Q: The target is the N-acetyltransferase GCN5 from Gallaecimonas, and the binder is a 67-residue minibinder.
Target sequence: MLLETPRLTLSPTGPLDRDFFFALQSDPSVMAFVANNRTEAMIEDKFQQACLPWDKTAPQWLSLVVREKASNSPIGLHGFRCNWAHRQAELGFLFAPAFQGQGYAKEATLAIIALARDLGFHKLAAVVTSGNTPSAGLLEKCGFEREGVLKEHFLLNGRWHDDWHYGLLLGQ
Starting binder sequence: MKGLSEKERQRIMFPIMTPVLEFLQKNWSKMSEEERERVKKDLKEVLDAADPKIGKKYFDYFLIQFG

Predicted complex (target, then binder):
């Protein structure tokens, strides 16, 4: 699987992506609204899962490395976890700080939406922790709508946060 | 009775394939076109023999990285 956009490629995570995967997952600024501290062992387990063979019925996340074509540099991770029984998938993404604010995340997300549509998904979902305004804005720019708020649903770094639930109907 | 899960087969193959891919990453630009084609053929044959499903994933990954 290889997705192409004007400036980006998206391709499966594999053994040569370990340093980038770990750097992104270990970066406090990247992970600020995503998870409490992850141990090296937890990140390793996620990396092993990301490297497994994947199809739309798989229980693990599809994990793609987003690369800038001009530099061939990895700039982010993007993908989704499937609930194929209901033709739904949940998006997740992380972008390196140096590549934020340049429209790269929107460009990658539109490619992921196109892939999900081609695979026959009916709906995409995303969960954004309250305060993560950049991610919420990105989803809205990509056509997602906030469908619900689960108040004080996620304990992150000692503080309770709401979960903002977003959805996008793919229309067929 | 028999049969390792896909996760278990991946756990076994991952430490084997990692140094192979790292070696190729370091040396690919130094190889002739003939050497590269021989590596593609031999790697596919070995991976298909080892594990058709996990091997195909590693071969497809290799092609994206080096093709």
């Amino acid at each position: 699987m290889l997705l192409e956009t004007p400036r980006l490629t998206l391709s499966p995570t594999g053994p040569l992506d370990r340093d980038f995967f770990f750097a992104l997952q270990s970066d406090p600024s990247v992970m600020a609204f995503v998870a409490n501290n992850r141990t090296e062992a937890m990140i390793e387990d996620k990396f092993q899962q990301a490297c497994l063979p994947w199809d739309k019925t798989a229980p693990q996340w599809l994990s793609l490395v987003v690369r800038e074509k001009a530099s061939n540099s990895p700039i982010g991770l993007h993908g989704f976890r499937c609930n194929w029984a209901h033709r739904q998938a949940e998006l997740g993404f992380l972008f390196a700080p140096a590549f934020q604010g340049q429209g790269y995340a929107k460009e990658a997300t539109l490619a992921i939406i196109a892939l999900a549509r081609d695979l026959g998904f009916h709906k995409l979902a995303a969960v954004v922790t309250s305060g993560n305004t950049p991610s919420a804005g990105l989803l809205e720019k990509c056509g997602f709508e906030r469908e619900g708020v689960l108040k004080e649903h996620f304990l992150l770094n000692g503080r309770w946060h709401d979960d903002w639930h977003y959805g996008l109907l793919l229309g067929q | 009775m028999k049969g390792l899960s896909e996760k278990e087969r991946q756990r076994i193959m991952f430490p084997i394939m990692t140094p192979v891919l790292e070696f190729l990453q370091k040396n690919w630009s130094k190889m002739s076109e003939e050497e590269r084609e021989r590596v593609k053929k031999d790697l596919k044959e070995v991976l298909d023999a080892a594990d058709p499903k996990i091997g195909k994933k590693y071969f497809d990954y290799f092609l994206i990285q080096f093709g």
Every structure and every binding outcome discussed here is computed, not measured. The first variant carries two mutations, Gln25Trp in the binder's helix 1 and Ile64Met in its helix 3. How does it compare with the starting design, the first reference?

A: It is much less likely to bind, by the model, so the reference stays. In the reference, Gln25 rests on the target's Leu16 and Ile64 on the target's Ser11. The variant's pose is too uncertain to show what replaces those contacts, so the loss can't be pinned on either mutation.

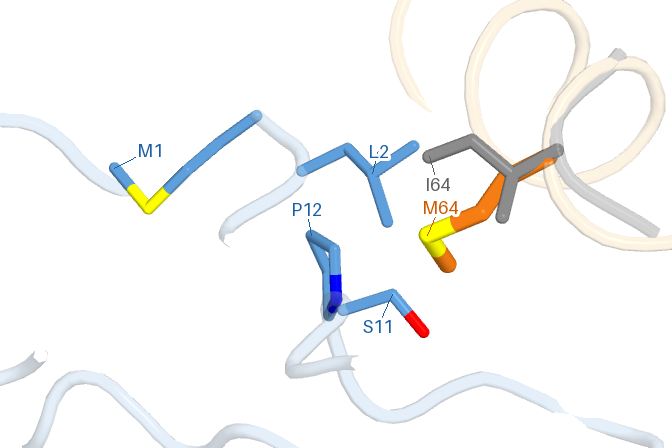
Ile64Met beside the target's Met1, Leu2, Ser11 and Pro12, with the variant laid onto the earlier pose; the old side chain is gray, the new one orange and the target's residues blue. Here and below, any dashes link polar atoms that lie close in one sampled model; a bond that most other predictions lack is treated as absent in the text.

Q: Next, Glu6Leu in helix 1 comes together with Ile54Leu in helix 3. What happens?

A: A large predicted gain: both mutations are carried forward into a new reference. Glu6 and Ile54 each have only slight contact with the target's Pro53. Leu6 now lies against Leu52 and Pro53, and Leu54 sits firmly on Pro53. A likely reason is that greasy side chains suit this nonpolar patch better than a charged one does, though the two mutations aren't separated. Gln10 also gains a hydrogen bond to the backbone of the target's Gln48, and Lys57 one to the backbone of Thr13.

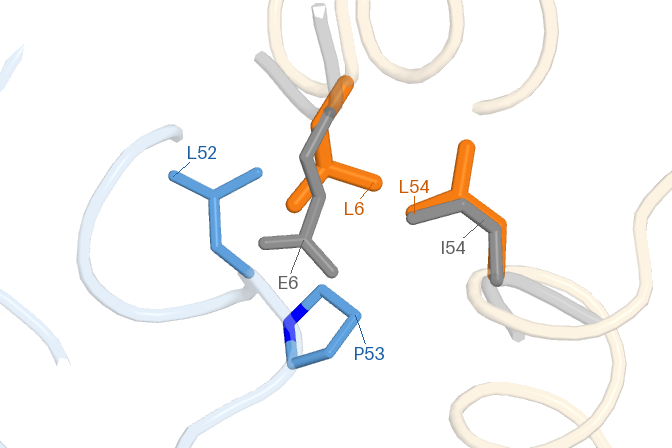
Glu6Leu and Ile54Leu beside the target's Leu52 and Pro53.

Q: Thr18Phe and Glu22Phe put two aromatic rings on helix 1. Do they help?

A: The pair is predicted to weaken binding, and the reference is kept. Phe18 still touches the target's Pro15, as Thr18 does, and Phe22 meets Leu16 as lightly as Glu22 does. The added bulk therefore brings no new partner. Nearby, Phe14 loses its contact with Cys51, perhaps because the larger rings disturb the fit.

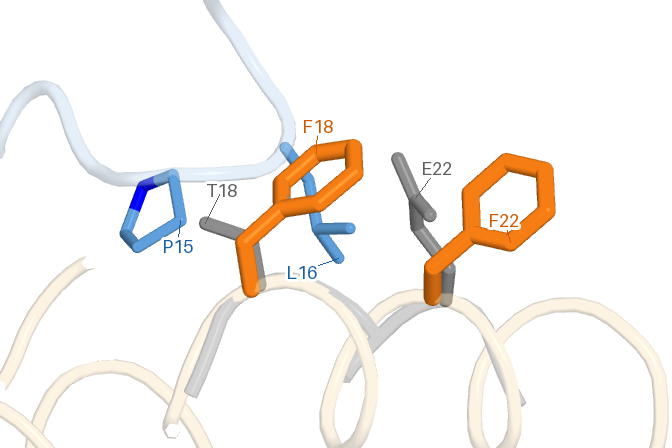
Thr18Phe and Glu22Phe beside the target's Pro15 and Leu16.

Q: What about Phe14Asn with Leu21Lys, both in helix 1?

A: The modelled interaction gets much weaker, so neither mutation is kept. Phe14 fills a pocket formed by the target's Pro15, Phe47, Gln48 and Cys51. Asn14 gives up most of that for a hydrogen bond to the backbone of Pro15 and contact with Leu16. Lys21 keeps Leu16 but loses Pro15. The binder also shifts, and Leu6 leaves Leu52 and Pro53. Polar and charged groups probably make poor substitutes at a nonpolar surface.

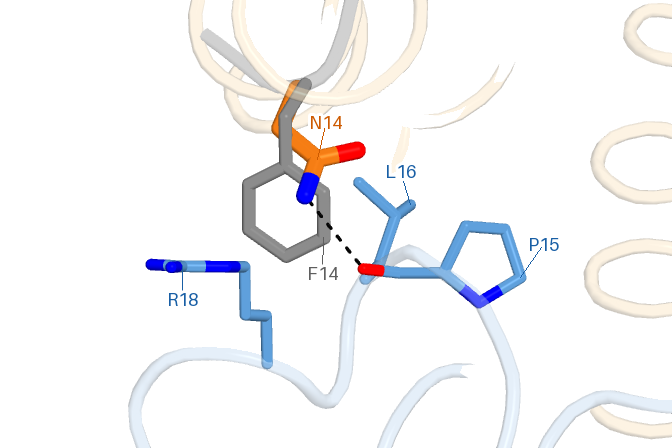
Phe14Asn beside the target's Pro15, Leu16 and Arg18, with the old binder laid onto the new pose.

Q: Tyr58Phe and Tyr61Phe each remove just a hydroxyl from helix 3. Does that matter?

A: Together they are expected to reduce affinity sharply, and the reference stands. Phe58 still covers the target's Pro15, and Phe61 still touches Gly14, Pro15 and Leu16. What disappears is Tyr61's pair of hydrogen bonds, one to the backbone of Leu16 and one to Asp17. Losing that hydroxyl is the likeliest cause, although Tyr58 changes at the same time.

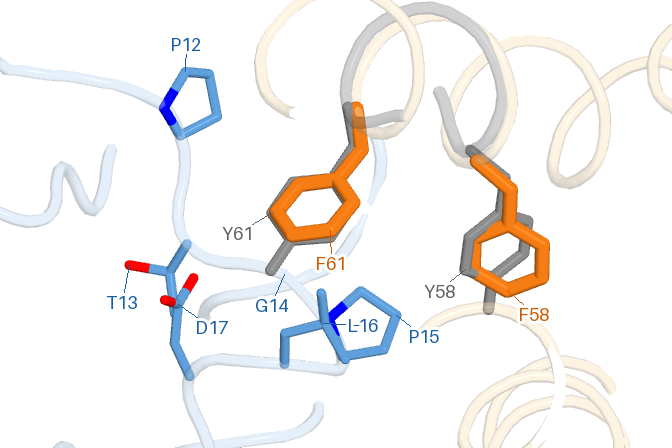
Tyr58Phe and Tyr61Phe beside the target's Pro12, Thr13, Gly14, Pro15, Leu16 and Asp17.

Q: Gln10Asp in helix 1 is paired with Ile64Ser in helix 3. How does that variant do?

A: Far worse: a large predicted loss that leaves the reference unchanged. Gln10 bonds to the backbone of the target's Gln48 and lies against Cys51 and Leu52, while Ile64 touches Ser11. The new pose is too unsure to read. Asp10 is shorter and negatively charged, which may suit that spot badly, but the contacts can't confirm it.

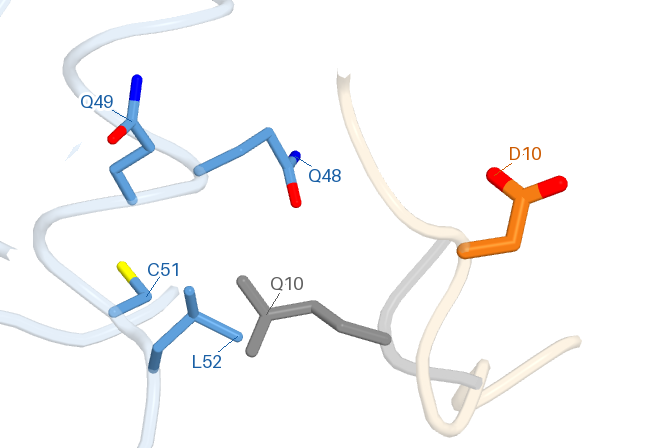
Gln10Asp beside the target's Gln48, Gln49, Cys51 and Leu52, with the variant laid onto the earlier pose.

Q: And Ile64Val with Gln65Glu, near the end of helix 3?

A: By the model, this variant is less likely to bind, and it isn't adopted. The smaller Val64 has only faint contact with the target's Met1, Leu2 and Ser11, where Ile64 sits on Ser11. Glu65 comes close to the target's Asp17, and two negative charges should repel. Either change could contribute.

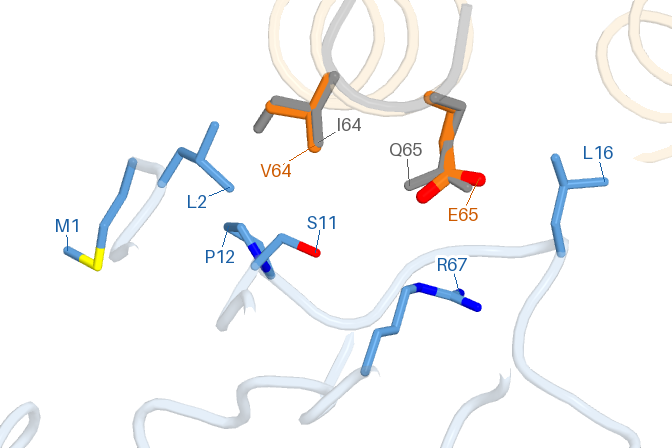
Ile64Val and Gln65Glu beside the target's Met1, Leu2, Ser11, Pro12, Leu16 and Arg67.

Q: Phe14Met changes helix 1, and Met31Phe changes a loop. What is the result?

A: The variant is predicted to strengthen binding, so both mutations join the reference. Met14 touches the same four target residues as Phe14: Pro15, Phe47, Gln48 and Cys51. Residue 31 has no lasting contact with the target before or after. The contact list doesn't explain the gain; Met's flexible chain may fit the pocket more easily, but Met31Phe can't be ruled out as a contributor.

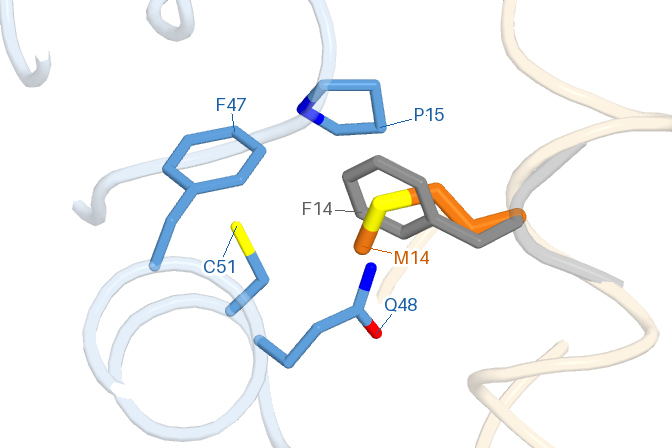
Phe14Met beside the target's Pro15, Phe47, Gln48 and Cys51.

Q: Leu6Ala shortens a helix 1 side chain while Ile64Leu reshapes one in helix 3. Is that tolerated?

A: No, there is a predicted loss, and Leu6 and Ile64 remain. Ala6 only grazes the target's Leu52 and no longer reaches Pro53, probably because it is too small. Leu64 settles against Leu2, in place of Ile64's light touches on Met1, Ser11 and Pro12, but that doesn't rescue the pair.

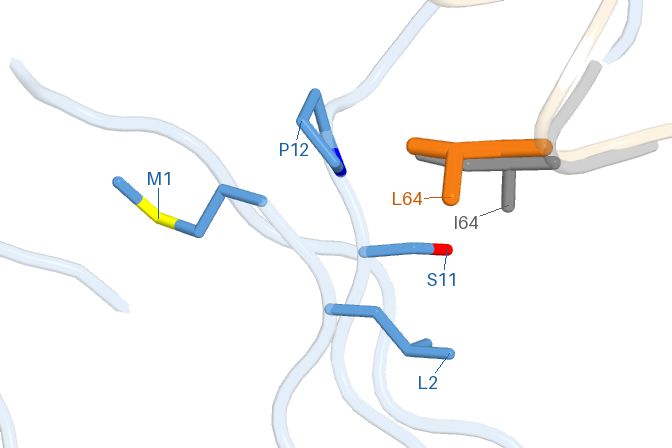
Ile64Leu beside the target's Met1, Leu2, Ser11 and Pro12.

Q: What do Gln10Met and Glu22Arg do, both in helix 1?

A: They are expected to reduce affinity, and the reference holds. In this reference Gln10 bonds to both the backbone and the side chain of the target's Gln48. Met10 keeps contact with Gln48, Cys51 and Leu52 but can't replace those hydrogen bonds. Arg22 gains contact with Leu16, which evidently doesn't make up the difference.

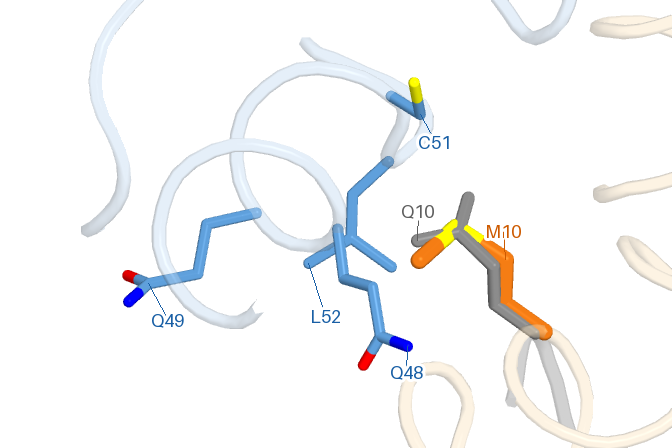
Gln10Met beside the target's Gln48, Gln49, Cys51 and Leu52.

Q: Met14Thr in helix 1 is tried with Lys57Met in helix 3. How does it fare?

A: The modelled interaction becomes far weaker, and both mutations are dropped. Thr14 merely brushes the target's Pro15 and Gln48, losing Phe47 and Cys51. Met57 stays on Pro53 but lacks the hydrogen bond that Lys57 makes to the backbone of Thr13. A small side chain in the pocket and a missing polar contact both plausibly hurt; their shares are unknown.

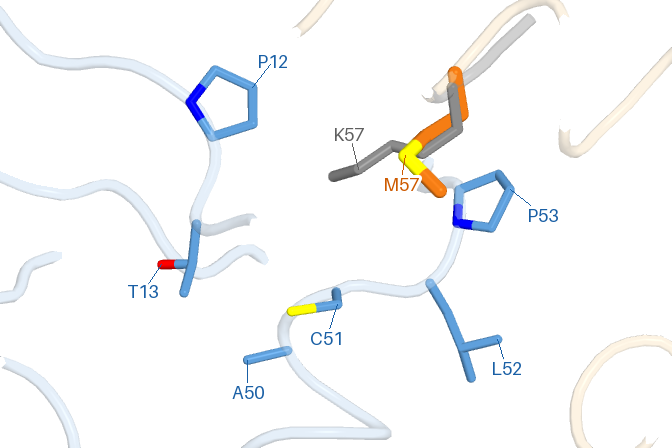
Lys57Met beside the target's Pro12, Thr13, Ala50, Cys51, Leu52 and Pro53.

Q: Gln10Leu comes with Gln65His. Any better?

A: This one, too, is less likely to bind, by the model, so nothing is carried forward. Leu10 touches the target's Gln48, Cys51 and Leu52 but forms no hydrogen bond with Gln48, the likeliest reason for the loss. His65 has only faint contact with Arg67, and Gln65's light touches on Ser11 and Leu16 are gone.

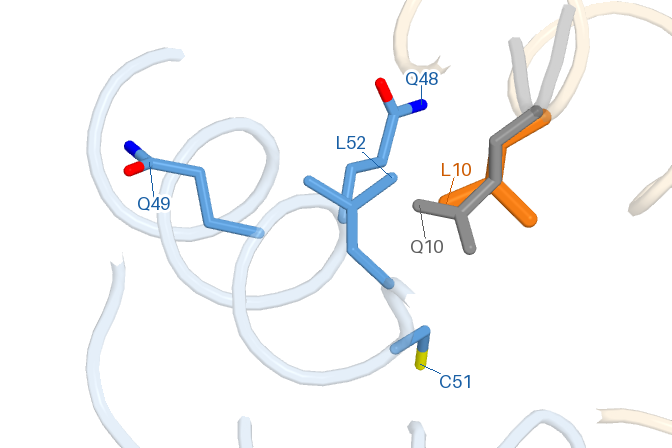
Gln10Leu beside the target's Gln48, Gln49, Cys51 and Leu52.

Q: Suppose position 10 gets a large ring, Gln10Trp, alongside Lys57Ile.

A: That brings a large predicted loss, and the reference is retained. Trp10 covers the target's Cys51, Leu52 and Pro53, yet both bonds to Gln48 vanish. Ile57 holds on to Pro53 without the bond to Thr13's backbone. Leu6 also loses Leu52, and Leu54 loses Pro53, perhaps because the bulky Trp crowds them.

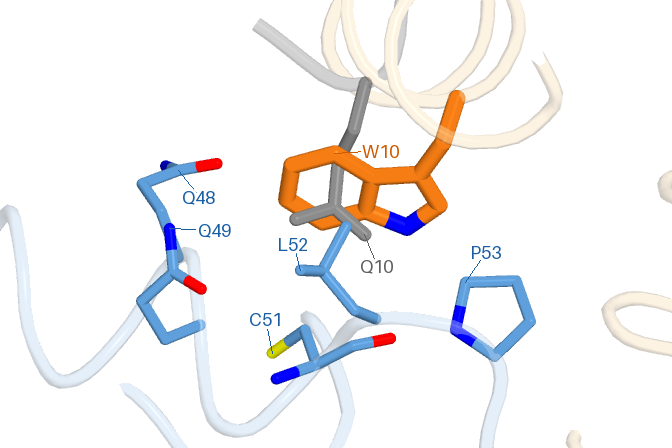
Gln10Trp beside the target's Gln48, Gln49, Cys51, Leu52 and Pro53.

Q: In helix 3, Leu54Val and Tyr61Trp are combined. What follows?

A: Binding is predicted to weaken, and Leu54 and Tyr61 stay. Val54, a shorter side chain, has little hold on the target's Pro53. Trp61 keeps Gly14, Pro15 and Leu16, adds Pro12 and bonds to its backbone, but gives up the bonds to Leu16's backbone and to Asp17. Met14 and Thr18 also lose Pro15, so the larger ring may unsettle its surroundings.

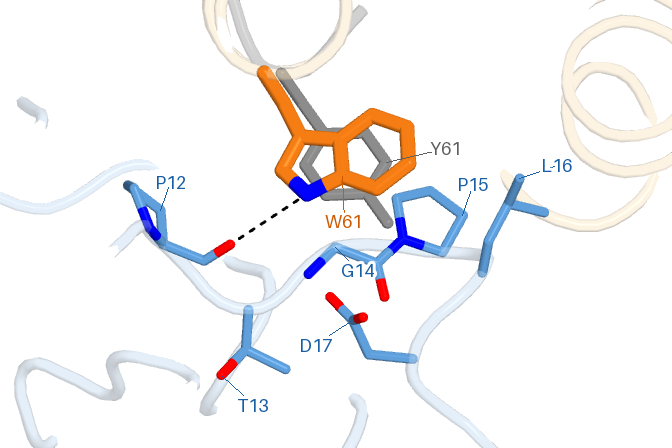
Tyr61Trp beside the target's Pro12, Thr13, Gly14, Pro15, Leu16 and Asp17.

Q: Met14Tyr returns an aromatic ring to position 14, together with Gln65Glu. Does it work?

A: The pair is expected to reduce affinity and isn't kept. Tyr14 still meets the target's Pro15, Phe47 and Gln48 but not Cys51, and Gln10 loses its bond to Gln48's backbone. Glu65 now forms a salt bridge with Arg67, yet the variant still falls short. Tyr's size and polar hydroxyl may fit the pocket less well.

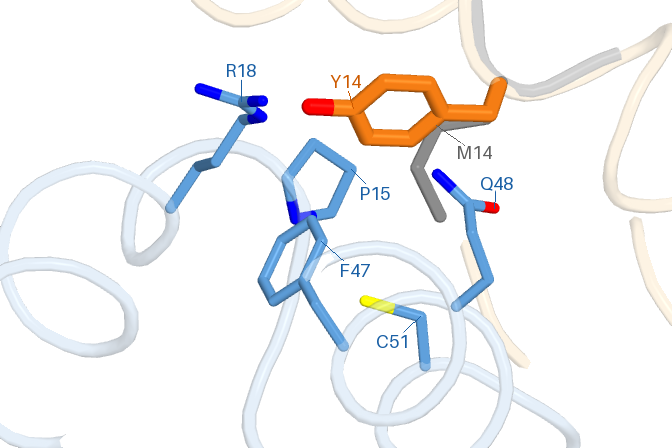
Met14Tyr beside the target's Pro15, Arg18, Phe47, Gln48 and Cys51.

Q: Lys7Arg keeps a positive charge in helix 1, while Gln65Asp adds a negative one in helix 3. The outcome?

A: Much less likely to bind, by the model; the reference is unchanged. Lys7 forms a salt bridge with the target's Asp45, which Arg could in principle also make. The variant's pose is too doubtful to tell whether it does, so the contacts leave this loss unexplained.

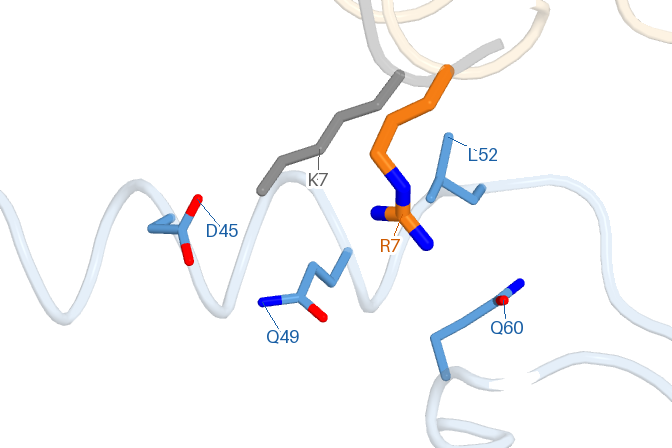
Lys7Arg beside the target's Asp45, Gln49, Leu52 and Gln60, with the variant laid onto the earlier pose.

Q: What of Leu21Lys in helix 1 with Lys57Tyr in helix 3?

A: The model predicts a severe weakening, and neither is adopted. Leu21 covers the target's Pro15 and Leu16, where a charged Lys is probably a poor match. Lys57 bonds to the backbone of Thr13 and rests on Pro53. The pose is again too uncertain to show what Tyr57 does.

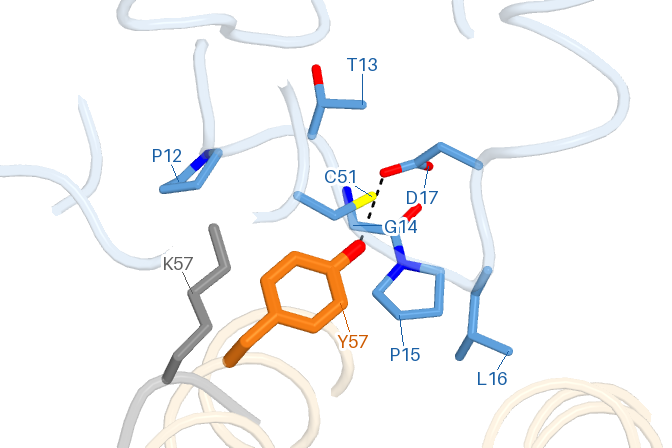
Lys57Tyr beside the target's Pro12, Thr13, Gly14, Pro15, Leu16, Asp17 and Cys51.

Q: Leu6Glu and Gln10Phe both fall on helix 1. How do they compare with the reference?

A: They bring a large predicted loss, so the reference stays. Glu6 has no lasting contact with the target, whereas Leu6 covers Leu52 and Pro53. Phe10 reaches Cys51, Leu52 and Pro53 but loses both bonds to Gln48. A charge on the greasy patch and a ring that can't form Gln's bonds are both plausible causes.

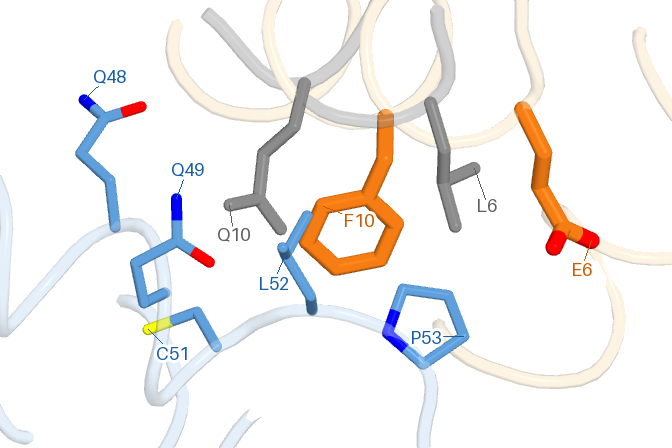
Leu6Glu and Gln10Phe beside the target's Gln48, Gln49, Cys51, Leu52 and Pro53.

Q: Which design is best overall?

A: The reference that carries Glu6Leu, Phe14Met, Met31Phe and Ile54Leu. By the model, it is far more likely to bind than the starting design.
Best binder sequence: MKGLSLKERQRIMMPIMTPVLEFLQKNWSKFSEEERERVKKDLKEVLDAADPKLGKKYFDYFLIQFG

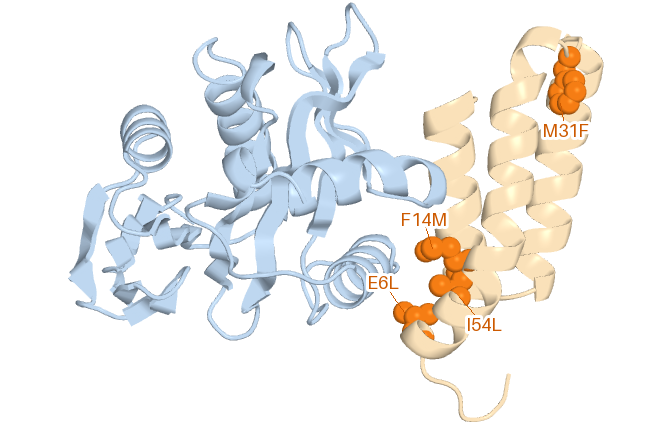
The whole complex, target pale blue and binder pale orange, with the side chains that differ from the start as orange spheres.

Q: What, then, does this target want from a binder?

A: The predictions favor nonpolar side chains where the surface is nonpolar. Leu6 and Leu54 serve the target's Leu52 and Pro53; Ala or Glu at 6, and Val at 54, appear only in weaker variants. Leu21 suits Pro15 and Leu16, and both variants with Lys there do much worse. Position 14 favors Met, with Phe next; Asn, Thr and Tyr all accompany losses.

Among these greasy contacts, a few polar groups seem to matter. Gln10 bonds to Gln48, and Asp, Met, Leu, Trp and Phe all come with losses. Tyr61 reaches Leu16's backbone and Asp17, which neither Phe nor Trp does. Lys57 bonds to Thr13's backbone, and Met, Ile and Tyr there all appear in much weaker variants.

So the predictions advise against charge on the nonpolar patches, undersized side chains at 6 and 14, and trading Gln10, Lys57 or Tyr61 for greasy bulk. Positions 64 and 65 offer no gain in anything tried. Because every variant pairs two mutations, each of these lessons is a leaning, not a proof.